Side-chain replacements in a minibinder against diphthamide biosynthesis protein 3

The target is diphthamide biosynthesis protein 3, a small, acidic protein.

Target sequence: MSYDDVEIEDMEWNEELQAYTYPCPCGDLFQITKDDLKLGEEIARCPSCSLYITVIYNIEDFSDHNRNNKPLQPSNPQSLTVA

Starting design, a helical minibinder of 94 residues: NNNHRLRILKLIRKIKRHIKIIIKMIEFRRLMIEMGKEKYRRAKENGSEEERKRVLREIIRQFKTMKERQKIMMPKTMEKIRELLAELEREERQ

Computed backbone of the complex, before any changes:
């Protein structure tokens, strides 16, 4: 059973890893690469322990057949596009 | 305003998730100690003295590595909680 379910907007993008990251209780980071997201992967795993999280996202945001769609930007969750 | 309420609910969810990380760090320390005790007990029953020493060294190494990682992550997680609480307070005054 996964440790938690986390929206991708709440994860931090790491340019060097080309992956979204989130804090793991062991002190390391859960990671899921953009390539894995494009393939429909939902599991972000910790490299140091056996914990994992389920990543909630819309696969169409990462699909190649929708190149006109911009990738998600998790680094600014306080968008003012609402009311 | 519905968007205002949604922002508040999102902030509360984020705060709860980060508090969960703190609680789980403490639980993880306890879990690693219990797992280490069991590994050592098995090595005592089934292994040579050399194997027992090797198992003990590995248990200690794994625990120290985890503690060092948590020492770095704990303050970062606490700071994030403080930031989210401040944001929640600002949002509630609107």
């Amino acid at each position: 059973m996964s440790y938690d379910d986390v929206e991708i907007e709440d994860m931090e993008w790491n340019e060097e890893l080309q992956a979204y990251t989130y804090p793991c209780p062991c002190g390391d980071l859960f990671q899921i690469t953009k390539d894995d997201l494009k393939l429909g992967e939902e599991i972000a795993r910790c490299p140091s322990c056996s914990l994992y999280i389920t990543v909630i996202y819309n696969i169409e945001d990462f699909s190649d057949h929708n190149r006109n769609n911009k990738p998600l930007q998790p680094s600014n969750p306080q968008s003012l596009t609402v009311a | 305003n519905n968007n205002h309420r949604l922002r508040i609910l999102k902030l509360i969810r984020k705060i709860k998730r980060h508090i969960k990380i703190i609680i789980k760090m403490i639980e993880f320390r306890r879990l690693m100690i219990e797992m280490g005790k069991e590994k050592y007990r098995r090595a005592k029953e089934n292994g040579s003295e050399e194997e027992r020493k090797r198992v003990l060294r590995e248990i200690i190494r794994q625990f120290k590595t985890m503690k060092e990682r948590q020492k770095i992550m704990m303050p970062k997680t606490m700071e994030k909680i403080r930031e989210l609480l401040a944001e929640l307070e600002r949002e509630e005054r609107q």

The site on the target centres on a stretch from Y22 to L29, where strands flank a loop containing P25 and C26. It also takes in D10, in a helix, and the loop residues Y3, D4, S48, C49 and L51. The binder meets it with helices 1 and 2. All structures and binding outcomes here are computed, and none comes from an experiment. Each round makes one replacement in the running best, which at first is the starting design.

Round 1. K10E reverses a charge in binder helix 1, where K10 has no stable contact with the target. Computed binding goes up, and the replacement is carried forward. E10 lies near the target's D10, a like charge, so direct attraction does not explain the gain. Binder R17 gains a salt bridge to target D4, and packs and hydrogen-bonds with target Y22. Meanwhile binder R13, R69 and M73 lose their links to target E7, S48 and D28, respectively. The benefit may come from this rearrangement.

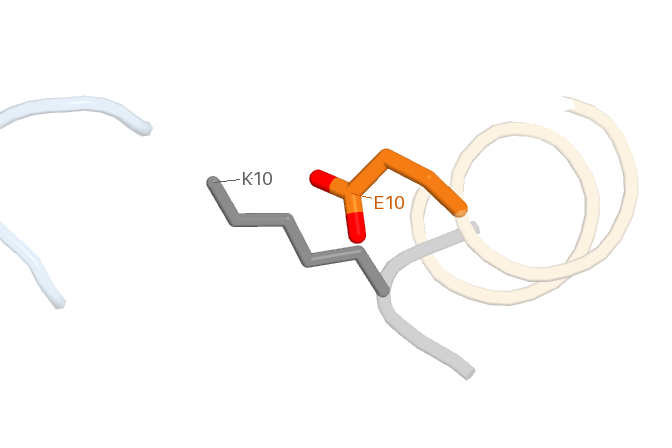
K10E in the close-up colours (old side chain gray, new one orange, target residues blue), with no target residue near enough to be drawn. In every panel, a dashed line is a polar contact in that particular model; a bond that most other predictions lack is treated as absent in the text.

Round 2. F28Y adds a hydroxyl to a helix 1 ring that rests against the target's P25, C26 and L51. Computed binding holds level, and F28 stays. Y28 touches the same residues, although binder R17 loses its salt bridge to target D4. This nonpolar patch seems to accept the hydroxyl without rewarding it.

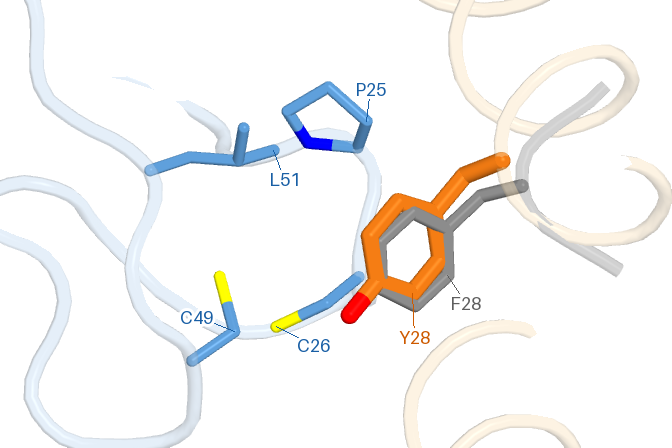
F28Y with target residues P25, C26, C49 and L51.

Round 3. R17Y replaces a helix 1 arginine that forms salt bridges with target D4 and D10, and both packs and hydrogen-bonds with target Y22. Computed binding goes down sharply. Y17 keeps only the packing on Y22, and binder I21 loses touch with that residue. A neutral ring is probably a poor substitute for a positive charge among these carboxylates.

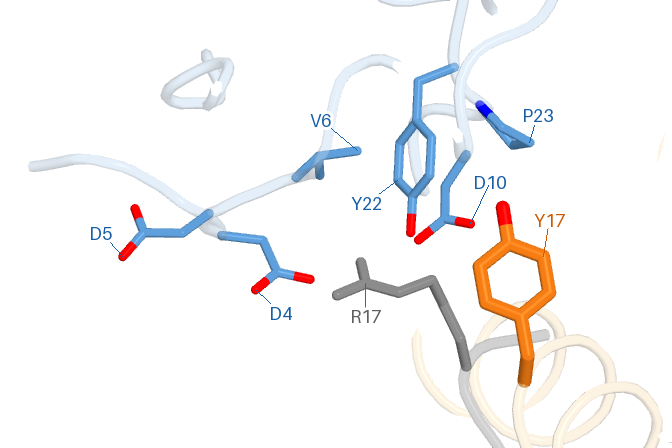
R17Y with target residues D4, D5, V6, D10, Y22 and P23.

Round 4. R13K shortens the helix 1 side chain that forms a salt bridge with target D10, while keeping its charge. The result is a drop in computed binding. K13 pairs with target E7 instead. Binder R17 loses its hydrogen bond to target Y22, while binder R69 regains one to target S48. Charge alone appears insufficient, and arginine's reach and broad guanidinium group may suit D10 better.

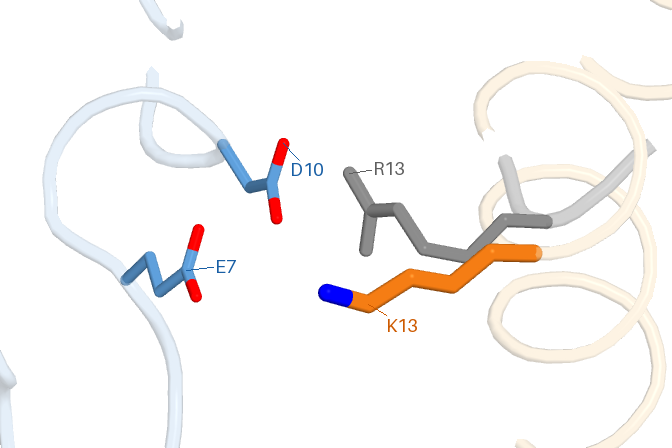
R13K with target residues E7 and D10.

Round 5. In helix 2, Q70K replaces a glutamine that hydrogen-bonds to the backbone of target P25. Computed binding goes down by a large margin. The variant has no reliably predicted placement on the target, so its contacts cannot be read. One possibility is that a neutral amide fits against this loop where a longer, charged side chain does not.

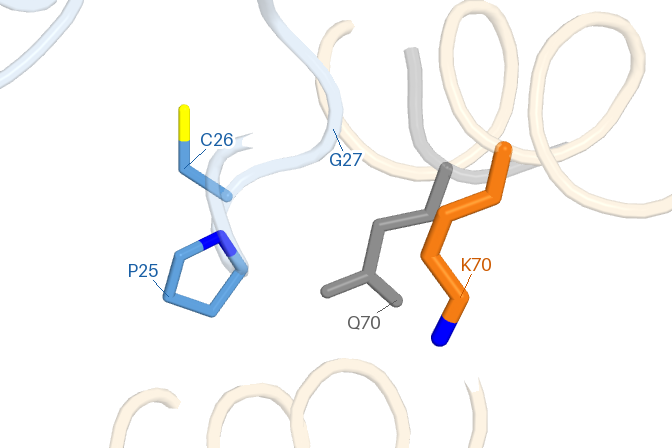
Q70K with target residues P25, C26 and G27.

Round 6. M25R puts a charge in place of a helix 1 methionine that lies against target P25. Computed binding goes down. R25 still touches the proline, but binder K24 loses its packing on target P25, and binder M73 its packing on target P23. A charged group probably disturbs the nonpolar cluster around these prolines.

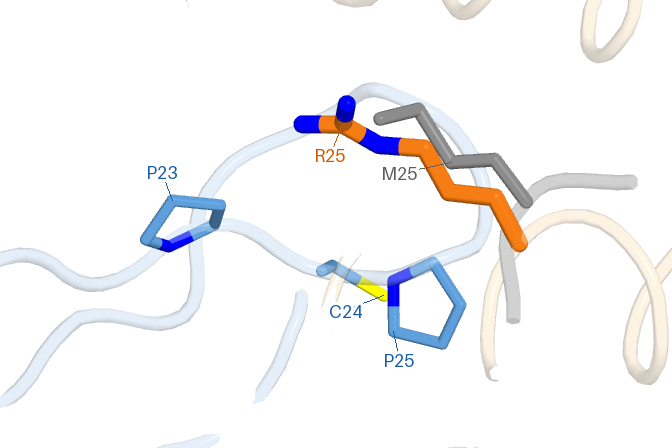
M25R with target residues P23, C24 and P25.

Round 7. R13T exchanges the arginine paired with target D10 for a short, neutral residue. A steep fall in computed binding follows. T13 makes no lasting contact. Binder K14 picks up D10 and binder R69 bonds to target S48, but binder R17 parts from target Y22 and binder F28 from target P25. Together with R13K, this suggests that position 13 needs both charge and reach.

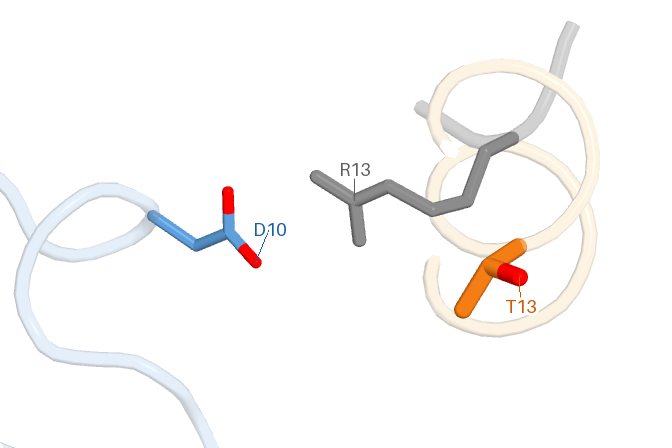
R13T with target residue D10.

Round 8. F28I puts a branched aliphatic side chain in place of the ring that covers target P25, C26 and L51. Computed binding is essentially unchanged, and F28 is retained. I28 reaches only C26. Binder R13 gains a salt bridge to target E7, and binder K20 engages target Y3. Binder R17 loses its polar links to target D4 and Y22, and binder M73 leaves target L29. These gains and losses may cancel.

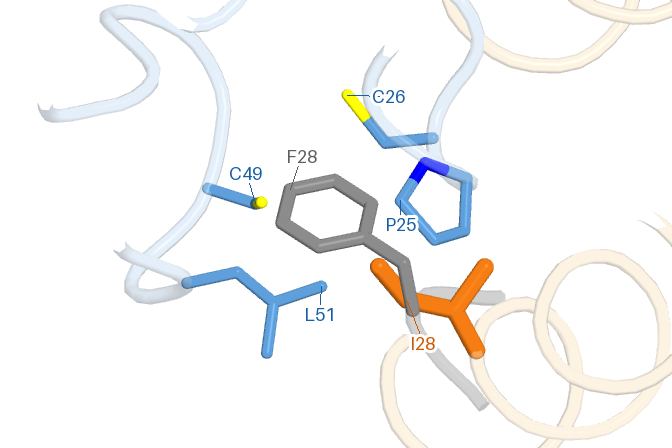
F28I with target residues P25, C26, C49 and L51, the old binder overlaid on the new pose.

Round 9. I21S places a small polar residue in helix 1, where isoleucine sits against target Y22 and P23. Computed binding stays about where it is, so the running best keeps I21. S21 only grazes P23, and binder K24 loses contact with target P25. The contacts do not explain why this loss of packing is tolerated.

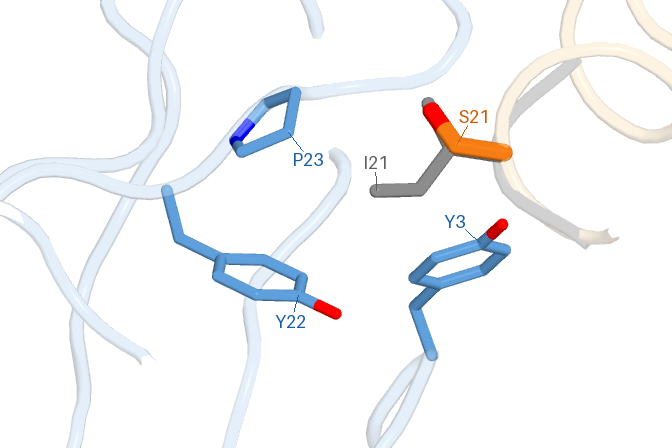
I21S with target residues Y3, Y22 and P23.

Round 10. I21A trims the same isoleucine, which touches target Y22 and P23, to a methyl group. Computed binding goes down. A21 has no persistent contact with the target. Lost packing may contribute, but serine is nearly as small and is tolerated, so size alone cannot account for the result.

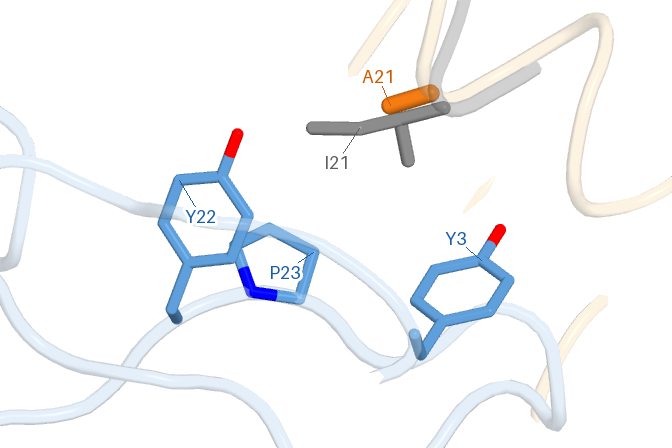
I21A with target residues Y3, Y22 and P23.

Round 11. R69Y replaces a helix 2 arginine that lies along target G27, D28 and S48. Computed binding goes down steeply. The prediction yields no trustworthy pose, which leaves the cause uncertain. A rigid, neutral ring may be unable to follow this surface, which includes an acidic residue, as a flexible arginine does.

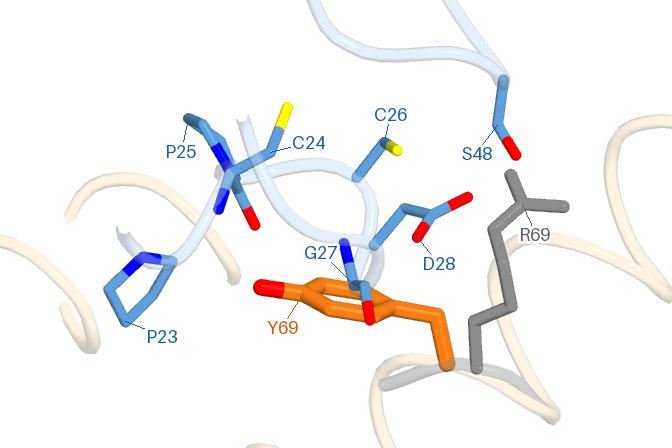
R69Y with target residues P23 to D28 and S48, the variant superimposed on the earlier design's pose.

Round 12. R17H introduces a shorter, largely neutral side chain where arginine engages target D4, D10 and Y22. This lowers computed binding. H17 packs against D10 and Y22 and keeps the hydrogen bond to Y22, but forms no salt bridge. As with R17Y, the missing charge is the likely cost, and the surviving contacts may explain why the drop is smaller.

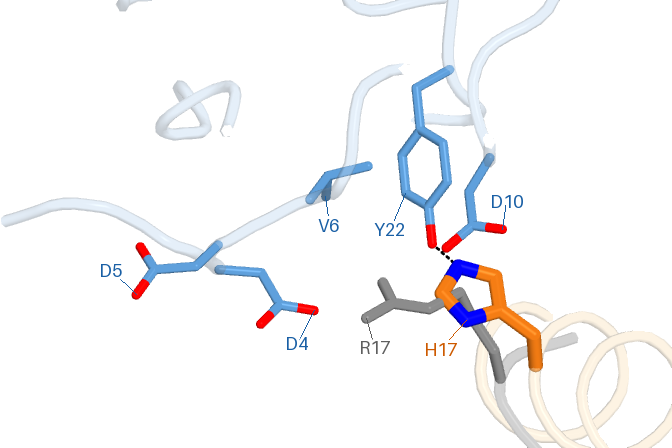
R17H with target residues D4, D5, V6, D10 and Y22.

Round 13. R69T puts a small hydroxyl-bearing residue in place of the arginine spanning target G27, D28 and S48. Computed binding goes far down. T69 hydrogen-bonds to the backbone of target C26 and touches G27, but reaches neither D28 nor S48. With both a large and a small neutral residue faring poorly, arginine's length, charge or both seem to matter.

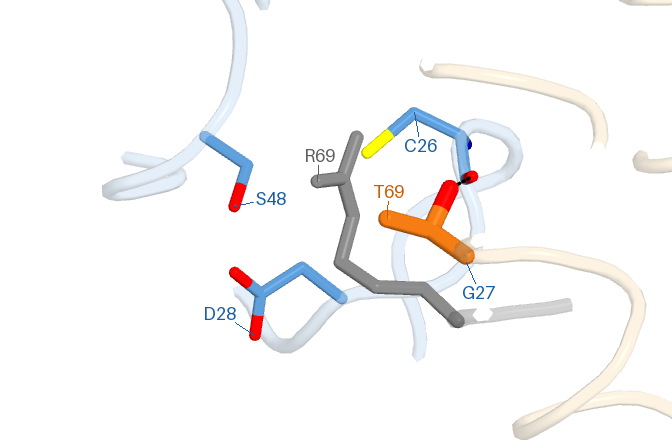
R69T with target residues C26, G27, D28 and S48.

Round 14. K24L replaces a helix 1 lysine that packs against target Y3 and P25. The loss in computed binding is large. L24 keeps P25 but not Y3. Binder R17 also loses its hydrogen bond to target Y22, and binder M73 its contact with target L29. Lysine's long chain probably spans Y3 and P25 better, and its charge may suit the acidic surroundings.

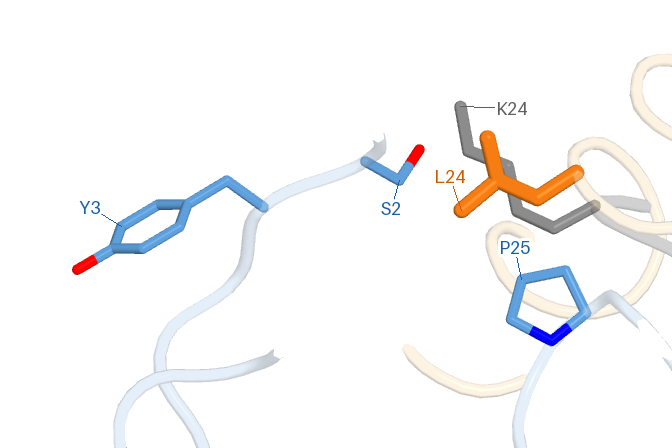
K24L with target residues S2, Y3 and P25.

Round 15. T77Q lengthens a polar side chain in helix 2, where T77 makes no regular contact with the target. Computed binding goes up, and this variant, with K10E and T77Q, becomes the running best. Q77 just brushes target P23, while binder R17 loses its salt bridge to target D4. The contacts explain little of the gain. Glutamine favors helices more than threonine does, so it may steady helix 2.

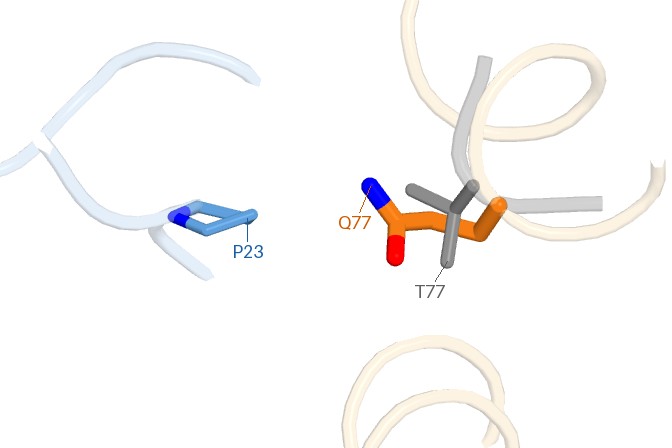
T77Q with target residue P23.

Round 16. R17K swaps one positive residue for another at a position that now packs against target D10 and Y22 and forms a salt bridge with D10. Computed binding shows no real change, and R17 stays. K17 reproduces these contacts. Set beside tyrosine and histidine, this points to a flexible, positive side chain as the requirement here.

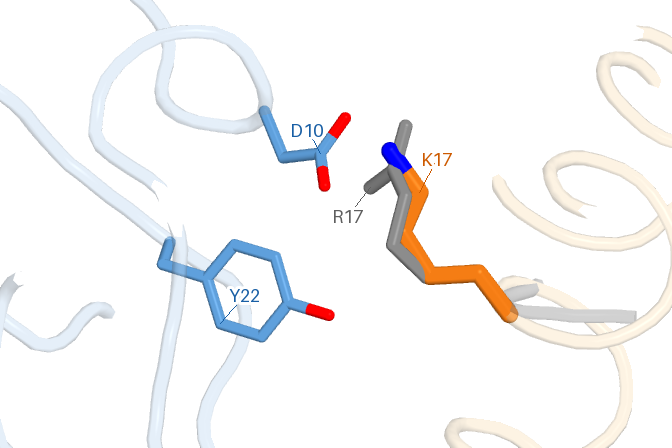
R17K with target residues D10 and Y22.

Round 17. F28Y is tried on the current running best, where F28 still covers target P25, C26 and L51. Computed binding is again level, and the replacement is not kept. Y28 preserves the same packing, and its hydroxyl appears to add nothing.

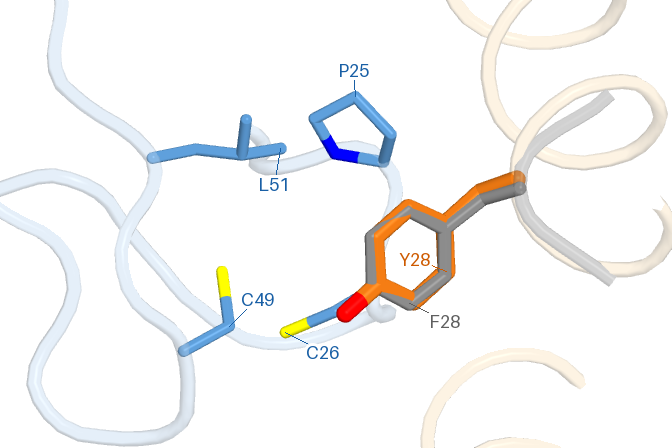
F28Y in the binder carrying T77Q, with target residues P25, C26, C49 and L51.

Round 18. F28M substitutes a flexible, sulfur-containing chain for the ring on target P25, C26 and L51. Computed binding goes down. M28 touches the same residues, so the contacts do not account for the drop. Phenylalanine, tyrosine and isoleucine are all more rigid, and methionine may pay more to be held in place.

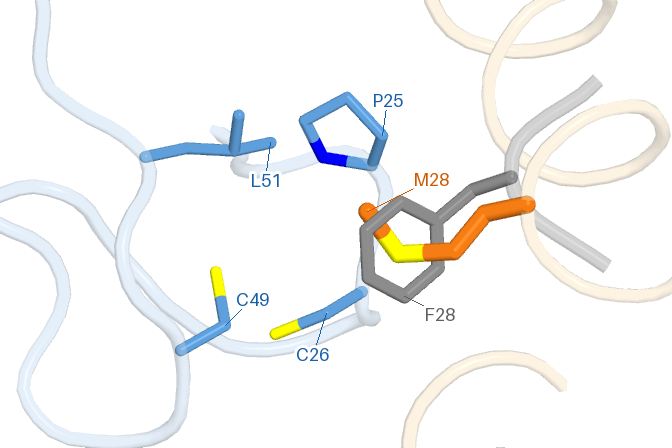
F28M with target residues P25, C26, C49 and L51.

Round 19. E27I removes a negative charge from helix 1, where E27 has no consistent contact with the target. Computed binding goes neither up nor down to any real degree, and E27 remains. I27 also stays clear of the target. Binder K24 gains a salt bridge to target D4, perhaps because the nearby glutamate no longer competes for it, but with no evident benefit.

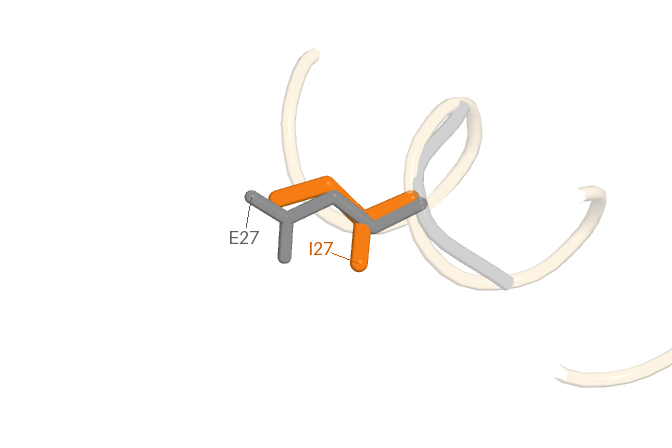
E27I, with no target residue within drawing range.

The best design overall is that of round 15, which carries K10E and T77Q. Its computed binding is far above that of the starting design, and its interface is predicted with confidence.

Final sequence: NNNHRLRILELIRKIKRHIKIIIKMIEFRRLMIEMGKEKYRRAKENGSEEERKRVLREIIRQFKTMKERQKIMMPKQMEKIRELLAELEREERQ

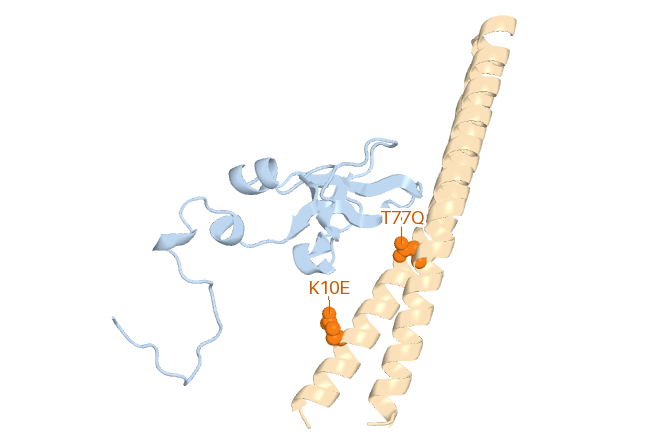
The final complex, with the target pale blue, the binder pale orange and the side chains that differ from the start as orange spheres.

Against this target, the predictions favor positive side chains on helix 1 facing the acidic residues. Target D10 is best met by arginine at binder position 13 and by arginine or lysine at 17, which also packs on target Y22. Binder K20 pairs with target D4, though this position is untested, and binder K24 spans target Y3 and P25.

Around the target's prolines and C26, the predictions favor nonpolar packing. Methionine is preferred to arginine at binder position 25, position 28 accepts phenylalanine, tyrosine or isoleucine, and position 21 accepts isoleucine or serine. On helix 2, Q70 and R69 hydrogen-bond to the target backbone at P25 and C26, respectively, and R69 also lies along target G27 and D28. The untested binder methionines add packing, M66 on target C26 and M73 on target P23, G27 and L29.

The largest predicted losses come from neutral replacements of binder R13, R17, K24 or R69, and from lysine at 70. Lysine at 13, histidine at 17, alanine at 21, arginine at 25 and methionine at 28 are also best avoided. The predicted gains come from glutamate at binder position 10 and glutamine at 77, which favors keeping the central contacts intact and exploring the edges of the interface.